# Nanobody variants against a DUF86 domain-containing protein

The target was the DUF86 domain-containing protein from Methanoregula sp.

Target sequence: MSGRNTLELIHGILTEITKVSRLIEGYQYEDFYRDEQTYTMVTGCIRNLDTMARQMPTIIQVKYALLPWKELAALEEEVAHADTVTRPGVIWRICTETLPRIQPLVENLIEELEK

Starting nanobody, numbered sequentially along the chain: QVQLVESGGGLVQPGGSLRLSCAASGFTSSIKVMAWFRQAPGKEREGVSWLLLKGDVPTYVDSVKDRFTISRHNANNTVYLQMNMLKPEDTAIYYCAAKLSIGNVLYSDAYDYWGQGTQVTVSS

Folding the sequences together gives this model.
């Protein structure tokens, strides 16, 4: 079987983004960092997003440059550079600001590719 | 079938602000991306900012990030570029462009419709 196709990677990205949205639905920041299970699952989703963005072929990244491939591919680095005190806040901002901004870009790309 | 008309250019001192407008008319329902390009004297036309219309998602080149804001009003066919903290290197003719797909947005020759341009001059 050939390697992963581009559309599968893009669908995987949307799946992780929407999973994060559901995991934190109705949460305030205090709820998030006190819920160790949710915190762990969200961190896993962020790692998966970073991995899938790094696997995206360069020609696709250039063709669909509206998507912030480099930002997605840097999520783990952003989390890792935060110290223990600030890391939950960095993850929270990714979940509540970064991923919601990116979601419509991914949805539009899927729509265009599935025509 | 789509006409784009820019306005709002002018002369401004460094640190000043301008708001560019791009009014779109005609068969605008097929447009996926509205963009601003600029061309400085002796340079190639370069992309500045993009708006994905479904979802109103803005994108910017790094050199204008945090200074420029692309937006549009309530389903009208006008896109704006608010330019703050203007610098002499922002001096250019600014063009509005429209694309019917989201691929190849960085390449000016891939755009389907263009306005005539509006001059922005930043000098002391």
């Amino acid at each position: 079987m050939s390697g992963r196709n581009t559309l599968e990677l893009i669908h995987g990205i949307l799946t992780e983004i929407t999973k994060v949205s559901r995991l934190i639905e109705g949460y305030q920041y205090e709820d998030f960092y006190r819920d160790e299970q949710t915190y762990t699952m969200v961190t896993g989703c962020i790692r998966n997003l970073d991995t899938m963005a790094r696997q995206m072929p360069t020609i696709i990244q250039v063709k669909y440059a509206l998507l912030p491939w480099k930002e997605l591919a840097a999520l783990e680095e952003e989390v890792a550079h935060a110290d223990t005190v600030t890391r939950p806040g960095v993850i929270w901002r990714i979940c509540t600001e970064t991923l919601p901004r990116i979601q419509p870009l991914v949805e539009n790309l899927i729509e265009e590719l599935e025509k | 079938q789509v006409q784009l008309v820019e306005s709002g250019g002018g002369l401004v001192q460094p640190g000043g602000s301008l708001r560019l407008s791009c009014a779109a008319s005609g068969f605008t329902s097929s447009i996926k991306v509205m963009a601003w390009f600029r061309q400085a004297p002796g340079k190639e036309r370069e992309g500045v900012s993009w708006l994905l219309l479904k979802g109103d998602v803005p994108t910017y080149v790094d050199s204008v990030k945090d200074r420029f804001t692309i937006s549009r009003h309530n389903a009208n066919n006008t896109v704006y570029l608010q330019m703050n903290m203007l610098k002499p290197e922002d001096t250019a003719i600014y063009y509005c462009a429209a694309k019917l797909s989201i691929g190849n947005v960085l390449y000016s020759d891939a755009y389907d419709y263009w306005g005539q341009g509006t001059q922005v001059t930043v000098s002391s």

All structures and binding effects described here were computed predictions, not laboratory measurements.

## Leu52Asp, Val57Ala and Leu106Pro

In the nanobody's CDR2, Leu52 rested against target Leu105 and Asn108, and Val57 against target Pro104 and Leu105. In CDR3, Leu106 touched target Ala65. Replacing all three had a strongly negative predicted effect.

No reliable binding pose emerged. A charge beside a hydrophobic patch, a smaller side chain and a backbone-restricting proline could each have contributed.

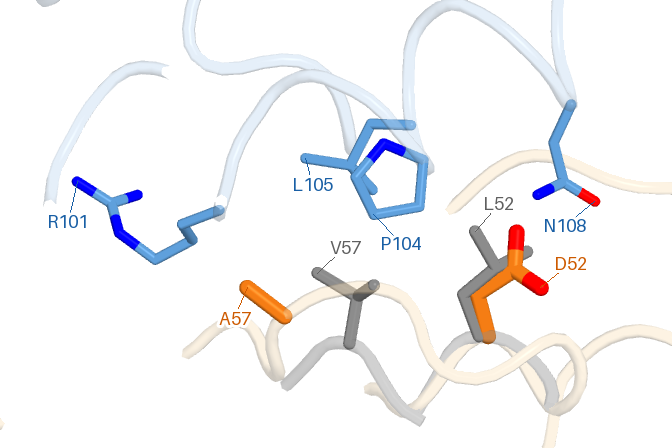
Leu52Asp and Val57Ala overlaid on the earlier pose near target Arg101, Pro104, Leu105 and Asn108, with old side chains gray, new ones orange and target residues blue. Each close-up shows one of several predicted models, with close polar atoms joined by dashes; the text follows the consensus of the predictions, so the two can differ.

## Ser30Arg, Gly103Ala and Ala110Gly

Nanobody Gly103, in CDR3, only grazed target Lys63, Tyr64 and Glu112, while Ser30 (CDR1) and Ala110 (CDR3) made no lasting contact. The variant was predicted to bind more tightly and became the parent sequence.

Ala103 settled against target Lys63 and Tyr64. Nanobody Ser101 gained a hydrogen bond to target Glu112, although Val57 lost target Pro104. The added methyl group may have filled a small gap, but its effect was not isolated.

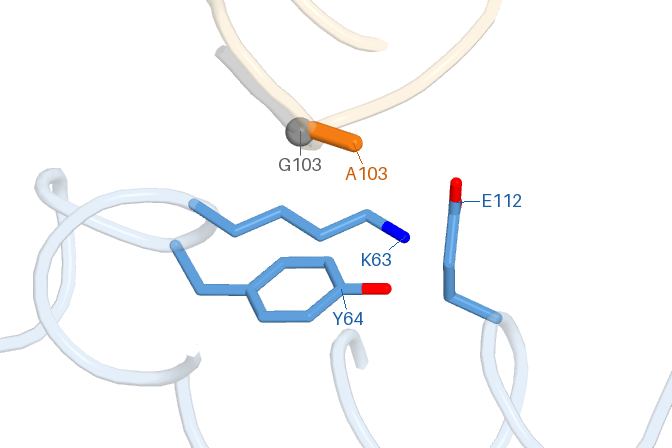
Gly103Ala beside target Lys63, Tyr64 and Glu112.

## Ser29Asp and Lys99Ala

Neither Ser29 in CDR1 nor Lys99 in CDR3 consistently touched the target. The predicted effect was positive, and both changes were carried forward.

The new residues also stayed off the interface, but nanobody Leu52 and Val57 both gained contact with target Pro104. An indirect shift in the loops is a possible explanation.

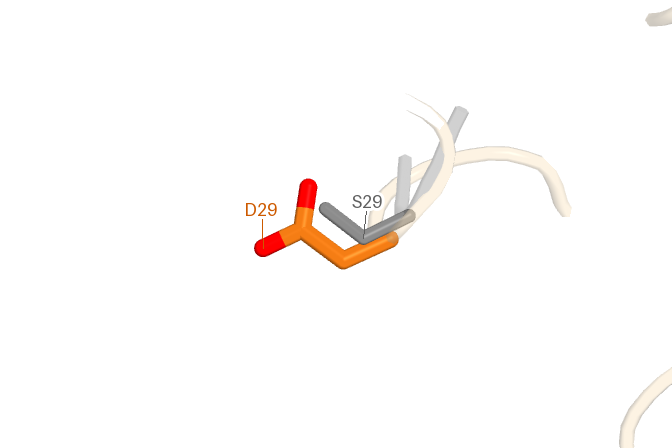
Ser29Asp, with no target residue close enough to draw.

## Ser101Asn and Asn104Gly

In CDR3, Ser101 hydrogen-bonded to target Glu112, and Asn104 shared a backbone-to-backbone hydrogen bond with target Lys63. This variant was predicted to bind much more weakly than the parent sequence.

Gly104 kept the backbone bond, whereas Asn101 touched Glu112 without hydrogen bonding. The missing bond, or the extra flexibility of glycine, may account for the drop.

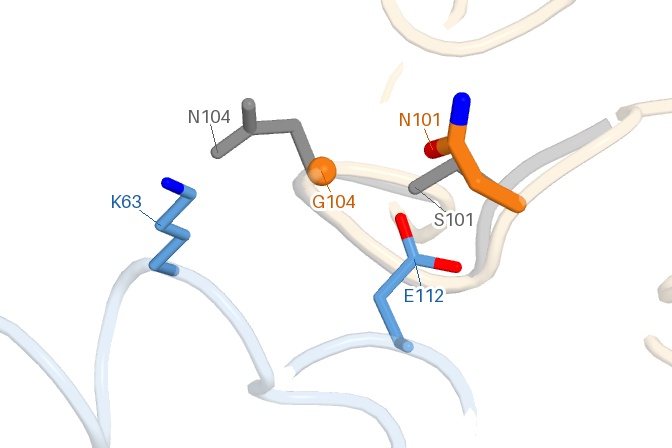
Ser101Asn and Asn104Gly with target Lys63 and Glu112.

## Val57Ile and Val105His

Nanobody Val57 lay against target Pro104 and Leu105, and Val105 in CDR3 against target Leu66. Together, the changes had a negative predicted effect.

Ile57 kept the same partners, and His105 reached target Ala65 as well as Leu66. However, nanobody Trp50 lost Leu66, and Leu52 traded target Pro104 and Leu105 for it. The larger side chains may have disturbed their neighbours' packing.

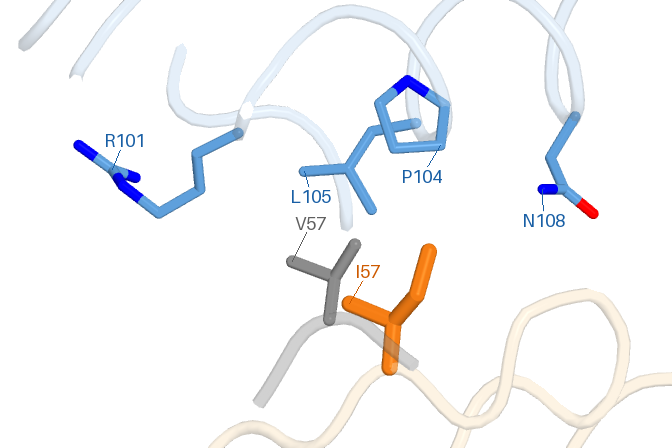
Val57Ile among target Arg101, Pro104, Leu105 and Asn108.

## Asp56Asn, Tyr107Leu and Ser108Pro

Nanobody Asp56 (CDR2), Tyr107 and Ser108 (both CDR3) had no persistent target partners. With all three replaced, the nanobody was predicted to bind more tightly, and it became the parent sequence.

The replacements made no lasting contacts either, but neighbouring Leu106 now reached target Leu66. Proline may have steadied CDR3, although the three changes were not tested separately.

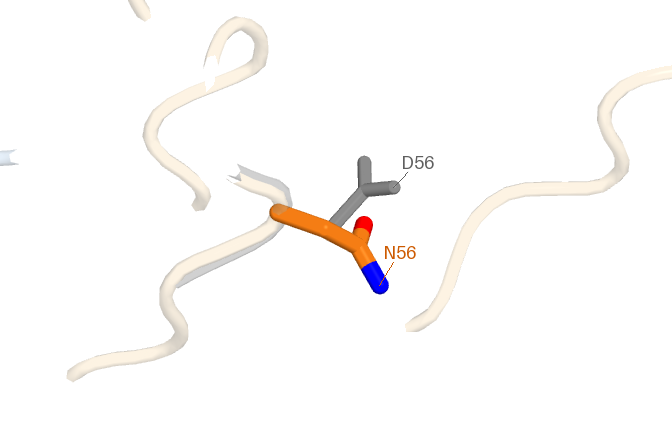
Asp56Asn, with no target residue within drawing range.

## Trp50Met and Leu52Arg

In CDR2, Trp50 covered target Leu66, while Leu52 sat against target Pro104, Leu105 and Asn108. The predicted effect was strongly negative.

The nanobody adopted a different pose, with Met50 on target Leu105 and Arg52 on Pro104. Removing a broad aromatic ring while adding a charge probably spoiled the match to this largely nonpolar surface.

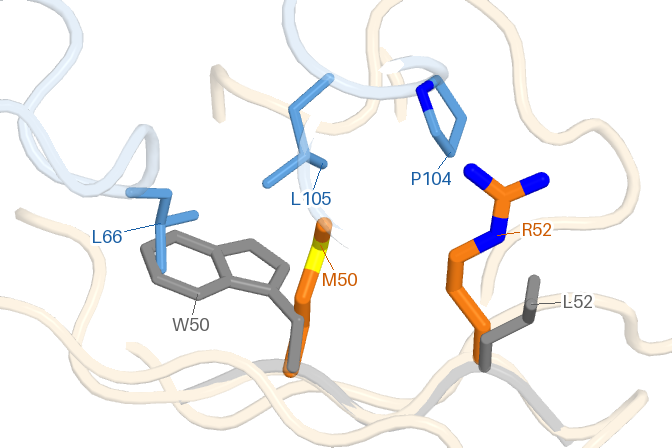
Trp50Met and Leu52Arg near target Leu66, Pro104 and Leu105, with the earlier nanobody overlaid on the new pose.

## Leu107Tyr and Tyr111Trp

These CDR3 changes restored the original tyrosine at 107 and enlarged the ring at 111, neither position being in steady contact with the target. The variant was predicted to bind far more weakly.

Both positions remained off the interface. Yet nanobody Lys32 lost a salt bridge that the parent sequence made to target Glu112, Leu52 lost target Pro104, and Leu106 lost target Leu66. Added bulk may have reshaped the loops, but the contacts show no direct cause.

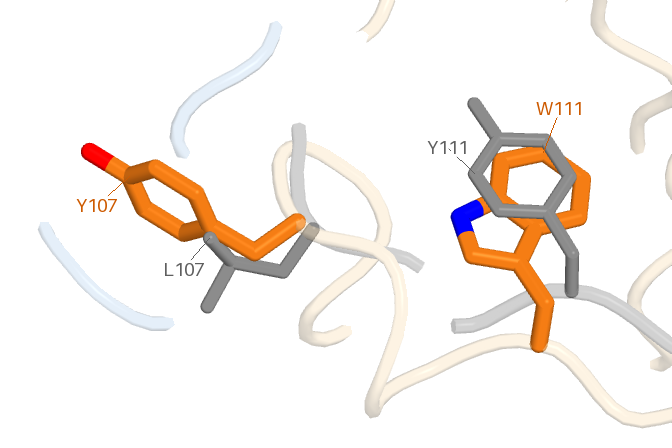
Leu107Tyr and Tyr111Trp, with no target residue near enough to show.

## Lys32Ile, Leu52Thr and Leu106Gly

Lys32 in CDR1 paired with target Glu112. Nanobody Leu52 touched target Pro104, Leu105 and Asn108, and Leu106 touched target Ala65 and Leu66. A large negative effect was predicted.

Ile32 only brushed Glu112, Thr52 retained just Leu105, and Gly106 lost both partners. New contacts from nanobody Val33 to target Leu66 and Lys54 to target Asn108 apparently could not offset the lost charge pair and hydrophobic surface.

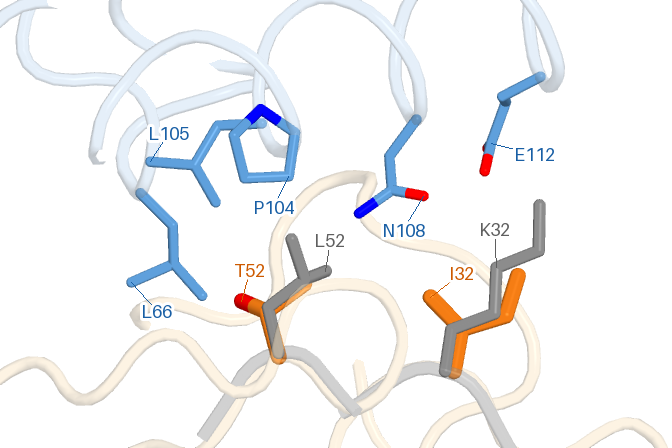
Lys32Ile and Leu52Thr with target Leu66, Pro104, Leu105, Asn108 and Glu112.

## Ile102Phe and Leu106Gly

Ile102 in CDR3 nestled among target Tyr64, Asn108 and Leu109, and its backbone hydrogen-bonded to Glu112. Nanobody Leu106 lay on target Ala65 and Leu66. The variant was predicted to bind much more weakly.

The complex could not be modelled with confidence. Phenylalanine may have been too bulky for its site, though losing the leucine side chain could also have been responsible.

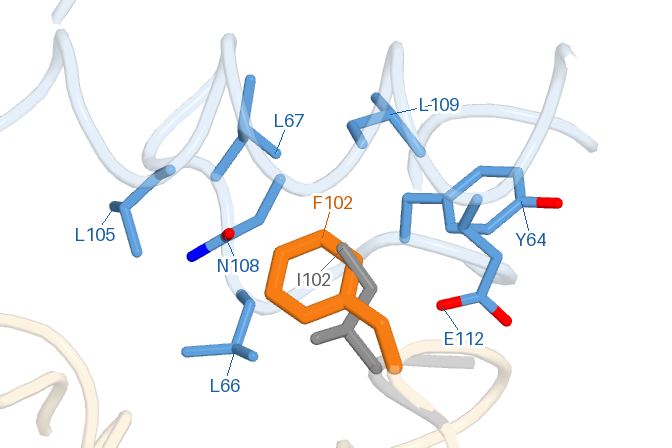
Ile102Phe amid target residues including Tyr64, Asn108, Leu109 and Glu112.

## Lys32His, Ile102Asn and Ala103Leu

Nanobody Lys32 and the Ile102 backbone both engaged target Glu112. The Ile102 side chain met target Tyr64, Asn108 and Leu109, and adjacent Ala103 met target Lys63 and Tyr64. The predicted effect of replacing them was sharply negative.

The nanobody's placement became uncertain. Polar asparagine probably suited the hydrophobic site poorly, and mostly neutral histidine would be a weak substitute in a salt bridge.

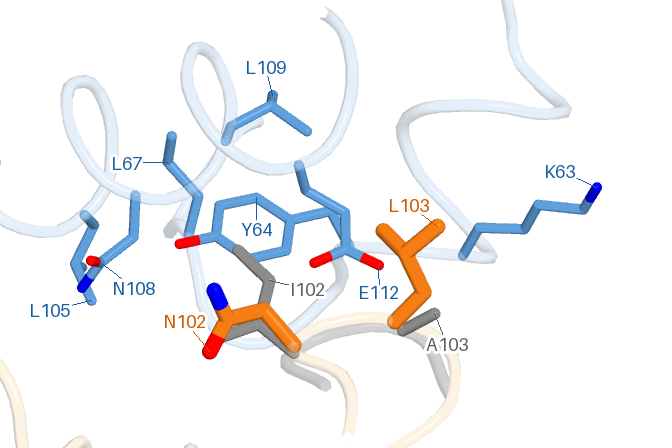
Ile102Asn and Ala103Leu near target residues including Lys63, Tyr64, Asn108 and Leu109.

## Lys32Tyr, Leu52Trp and Leu106Ile

In the parent sequence, Lys32 formed its salt bridge with target Glu112, Leu52 contacted target Pro104, Leu105 and Asn108, and Leu106 contacted target Ala65 and Leu66. Much weaker binding was predicted for the variant.

Tyr32 touched target Asn108 and hydrogen-bonded to Glu111, Trp52 spread across target Leu66, Leu67, Leu105 and Asn108, and Ile106 kept both partners. Nanobody Lys54 lost its backbone bond to Asn108, and Val57 exchanged target Pro104 for Arg101. The large rings seem to have gained contacts at the expense of more valuable ones.

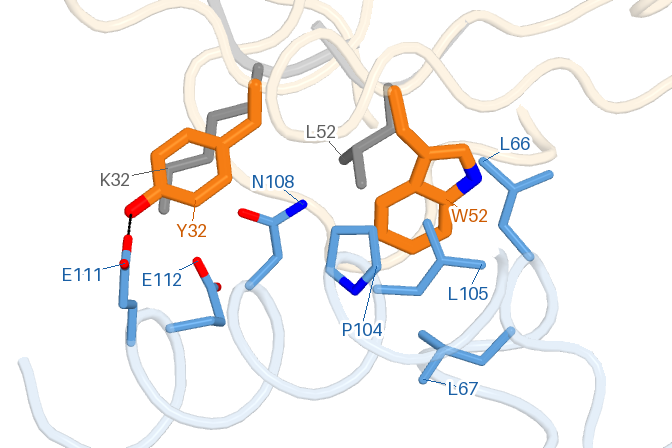
Lys32Tyr and Leu52Trp with target residues including Leu66, Leu105, Asn108, Glu111 and Glu112.

## Lys54Arg, Val57Thr and Ser101Arg

Lys54 in CDR2 made a salt bridge to target Glu111 and a backbone hydrogen bond to Asn108. Nanobody Val57 touched target Pro104 and Leu105, and Ser101 bonded to target Glu112. The predicted effect was negative.

Arg54 paired with target Glu107 and Glu111 but lost the backbone bond, and Thr57 kept only Leu105. The nanobody's new Arg101 merely touched Glu112, which gained a bond from the Ala103 backbone but lost Lys32. The added polar contacts apparently did not repay those given up.

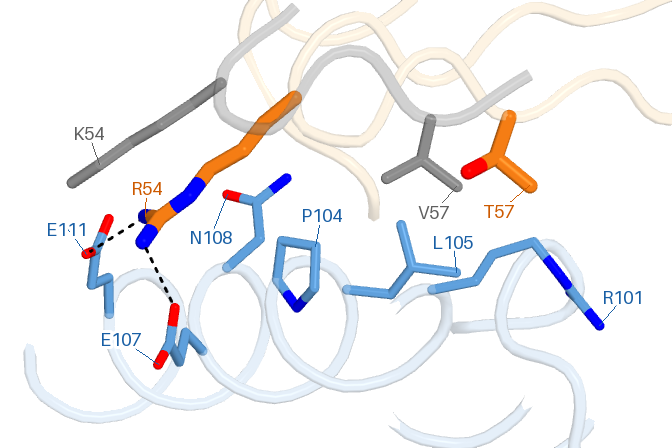
Lys54Arg and Val57Thr near target Arg101, Pro104, Leu105, Glu107, Asn108 and Glu111.

## Lys54Arg, Ser101His and Val105Ser

Nanobody Lys54 engaged target Asn108 and Glu111, Ser101 bonded to target Glu112, and Val105 leaned on target Leu66. This combination was predicted to bind far more weakly.

Arg54 paired with target Glu107 and Glu111 and this time kept the backbone bond. His101 and Ser105, however, hardly reached their partners. Nanobody Ile102 lost target Leu109, and Leu52 and Val57 lost target Pro104. Looser packing and the missing serine hydrogen bond probably outweighed the extra salt bridge.

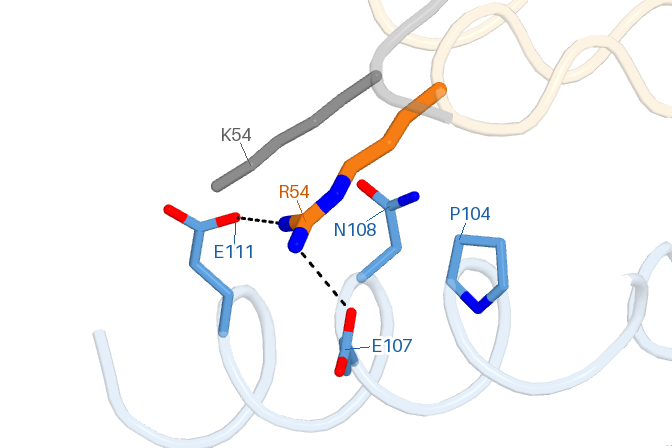
Lys54Arg beside target Pro104, Glu107, Asn108 and Glu111.

## Thr59Arg, Ser101Gly and Ala103Leu

Thr59 in CDR2 touched target Leu66. In CDR3, Ser101 bonded to target Glu112 and Ala103 sat against target Lys63 and Tyr64. The changes had a strongly negative predicted effect.

Arg59 instead hydrogen-bonded to the backbone of target Ala65, Gly101 made no stable contact, and Leu103 extended to Glu112. Nanobody Lys32 lost its salt bridge, and Leu106 lost target Leu66. Stripping polar partners from Glu112 while uncovering Leu66 is a plausible cause.

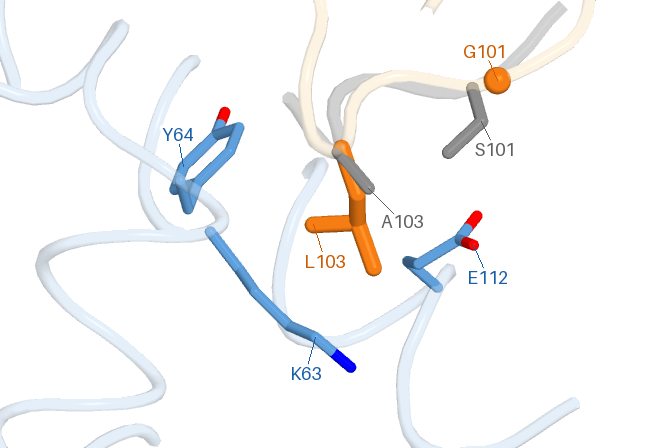
Ser101Gly and Ala103Leu with target Lys63, Tyr64 and Glu112.

## Val57Leu, Asn104Asp and Leu106Ile

Nanobody Val57 rested on target Pro104 and Leu105, Asn104 made its backbone bond with target Lys63, and Leu106 covered target Ala65 and Leu66. The variant was predicted to bind much more weakly.

Asp104 kept the bond and added a salt bridge to Lys63. However, Leu57 and nanobody Leu52 lost Pro104, and Ile106 lost Leu66. This suggests that hydrophobic shape mattered more than the new charge pair.

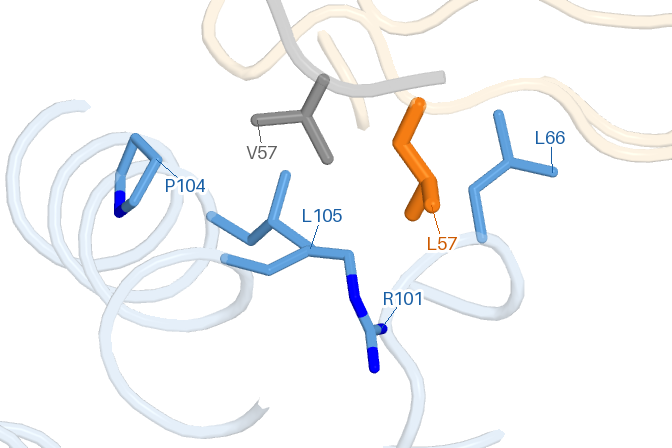
Val57Leu near target Leu66, Arg101, Pro104 and Leu105.

## The retained changes

The best design carried Ser29Asp, Ser30Arg, Asp56Asn, Lys99Ala, Gly103Ala, Tyr107Leu, Ser108Pro and Ala110Gly. It had a confidently modelled interface and was predicted to bind far more tightly than the starting nanobody.

Its sequence: QVQLVESGGGLVQPGGSLRLSCAASGFTDRIKVMAWFRQAPGKEREGVSWLLLKGNVPTYVDSVKDRFTISRHNANNTVYLQMNMLKPEDTAIYYCAAALSIANVLLPDGYDYWGQGTQVTVSS

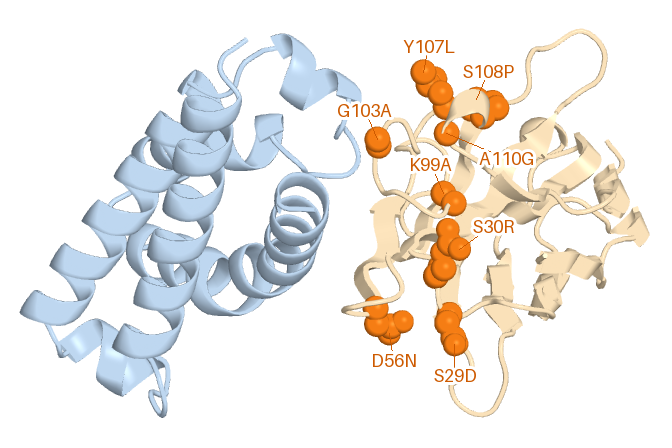
The whole complex, with the target pale blue, the nanobody pale orange and side chains that differ from the start as orange spheres.

## What the predictions favored

The predictions favored close hydrophobic packing on the target's Tyr64 to Leu66 loop and nearby helix. Nanobody Trp50, Thr59, Val105 and Leu106 surrounded target Leu66, while Leu52 and Val57 covered target Pro104 and Leu105. Nanobody Ile102 fitted against target Tyr64 and Leu109, with a small alanine beside it at 103.

The preferred polar contacts were nanobody Lys32 and Ser101 with target Glu112, Lys54 with target Glu111, and backbone hydrogen bonds from nanobody positions 54, 102 and 104.

Variants that put charged, polar or bulkier residues at the hydrophobic positions, trimmed those side chains, or replaced Ser101 were disfavored, even when they added a salt bridge. Because changes always came in groups, individual preferences remain inferences. The favored route preserved the existing contact residues, combining a small addition at 103 with changes to loop positions outside the interface, though added aromatic bulk at nanobody positions 107 and 111 was disfavored.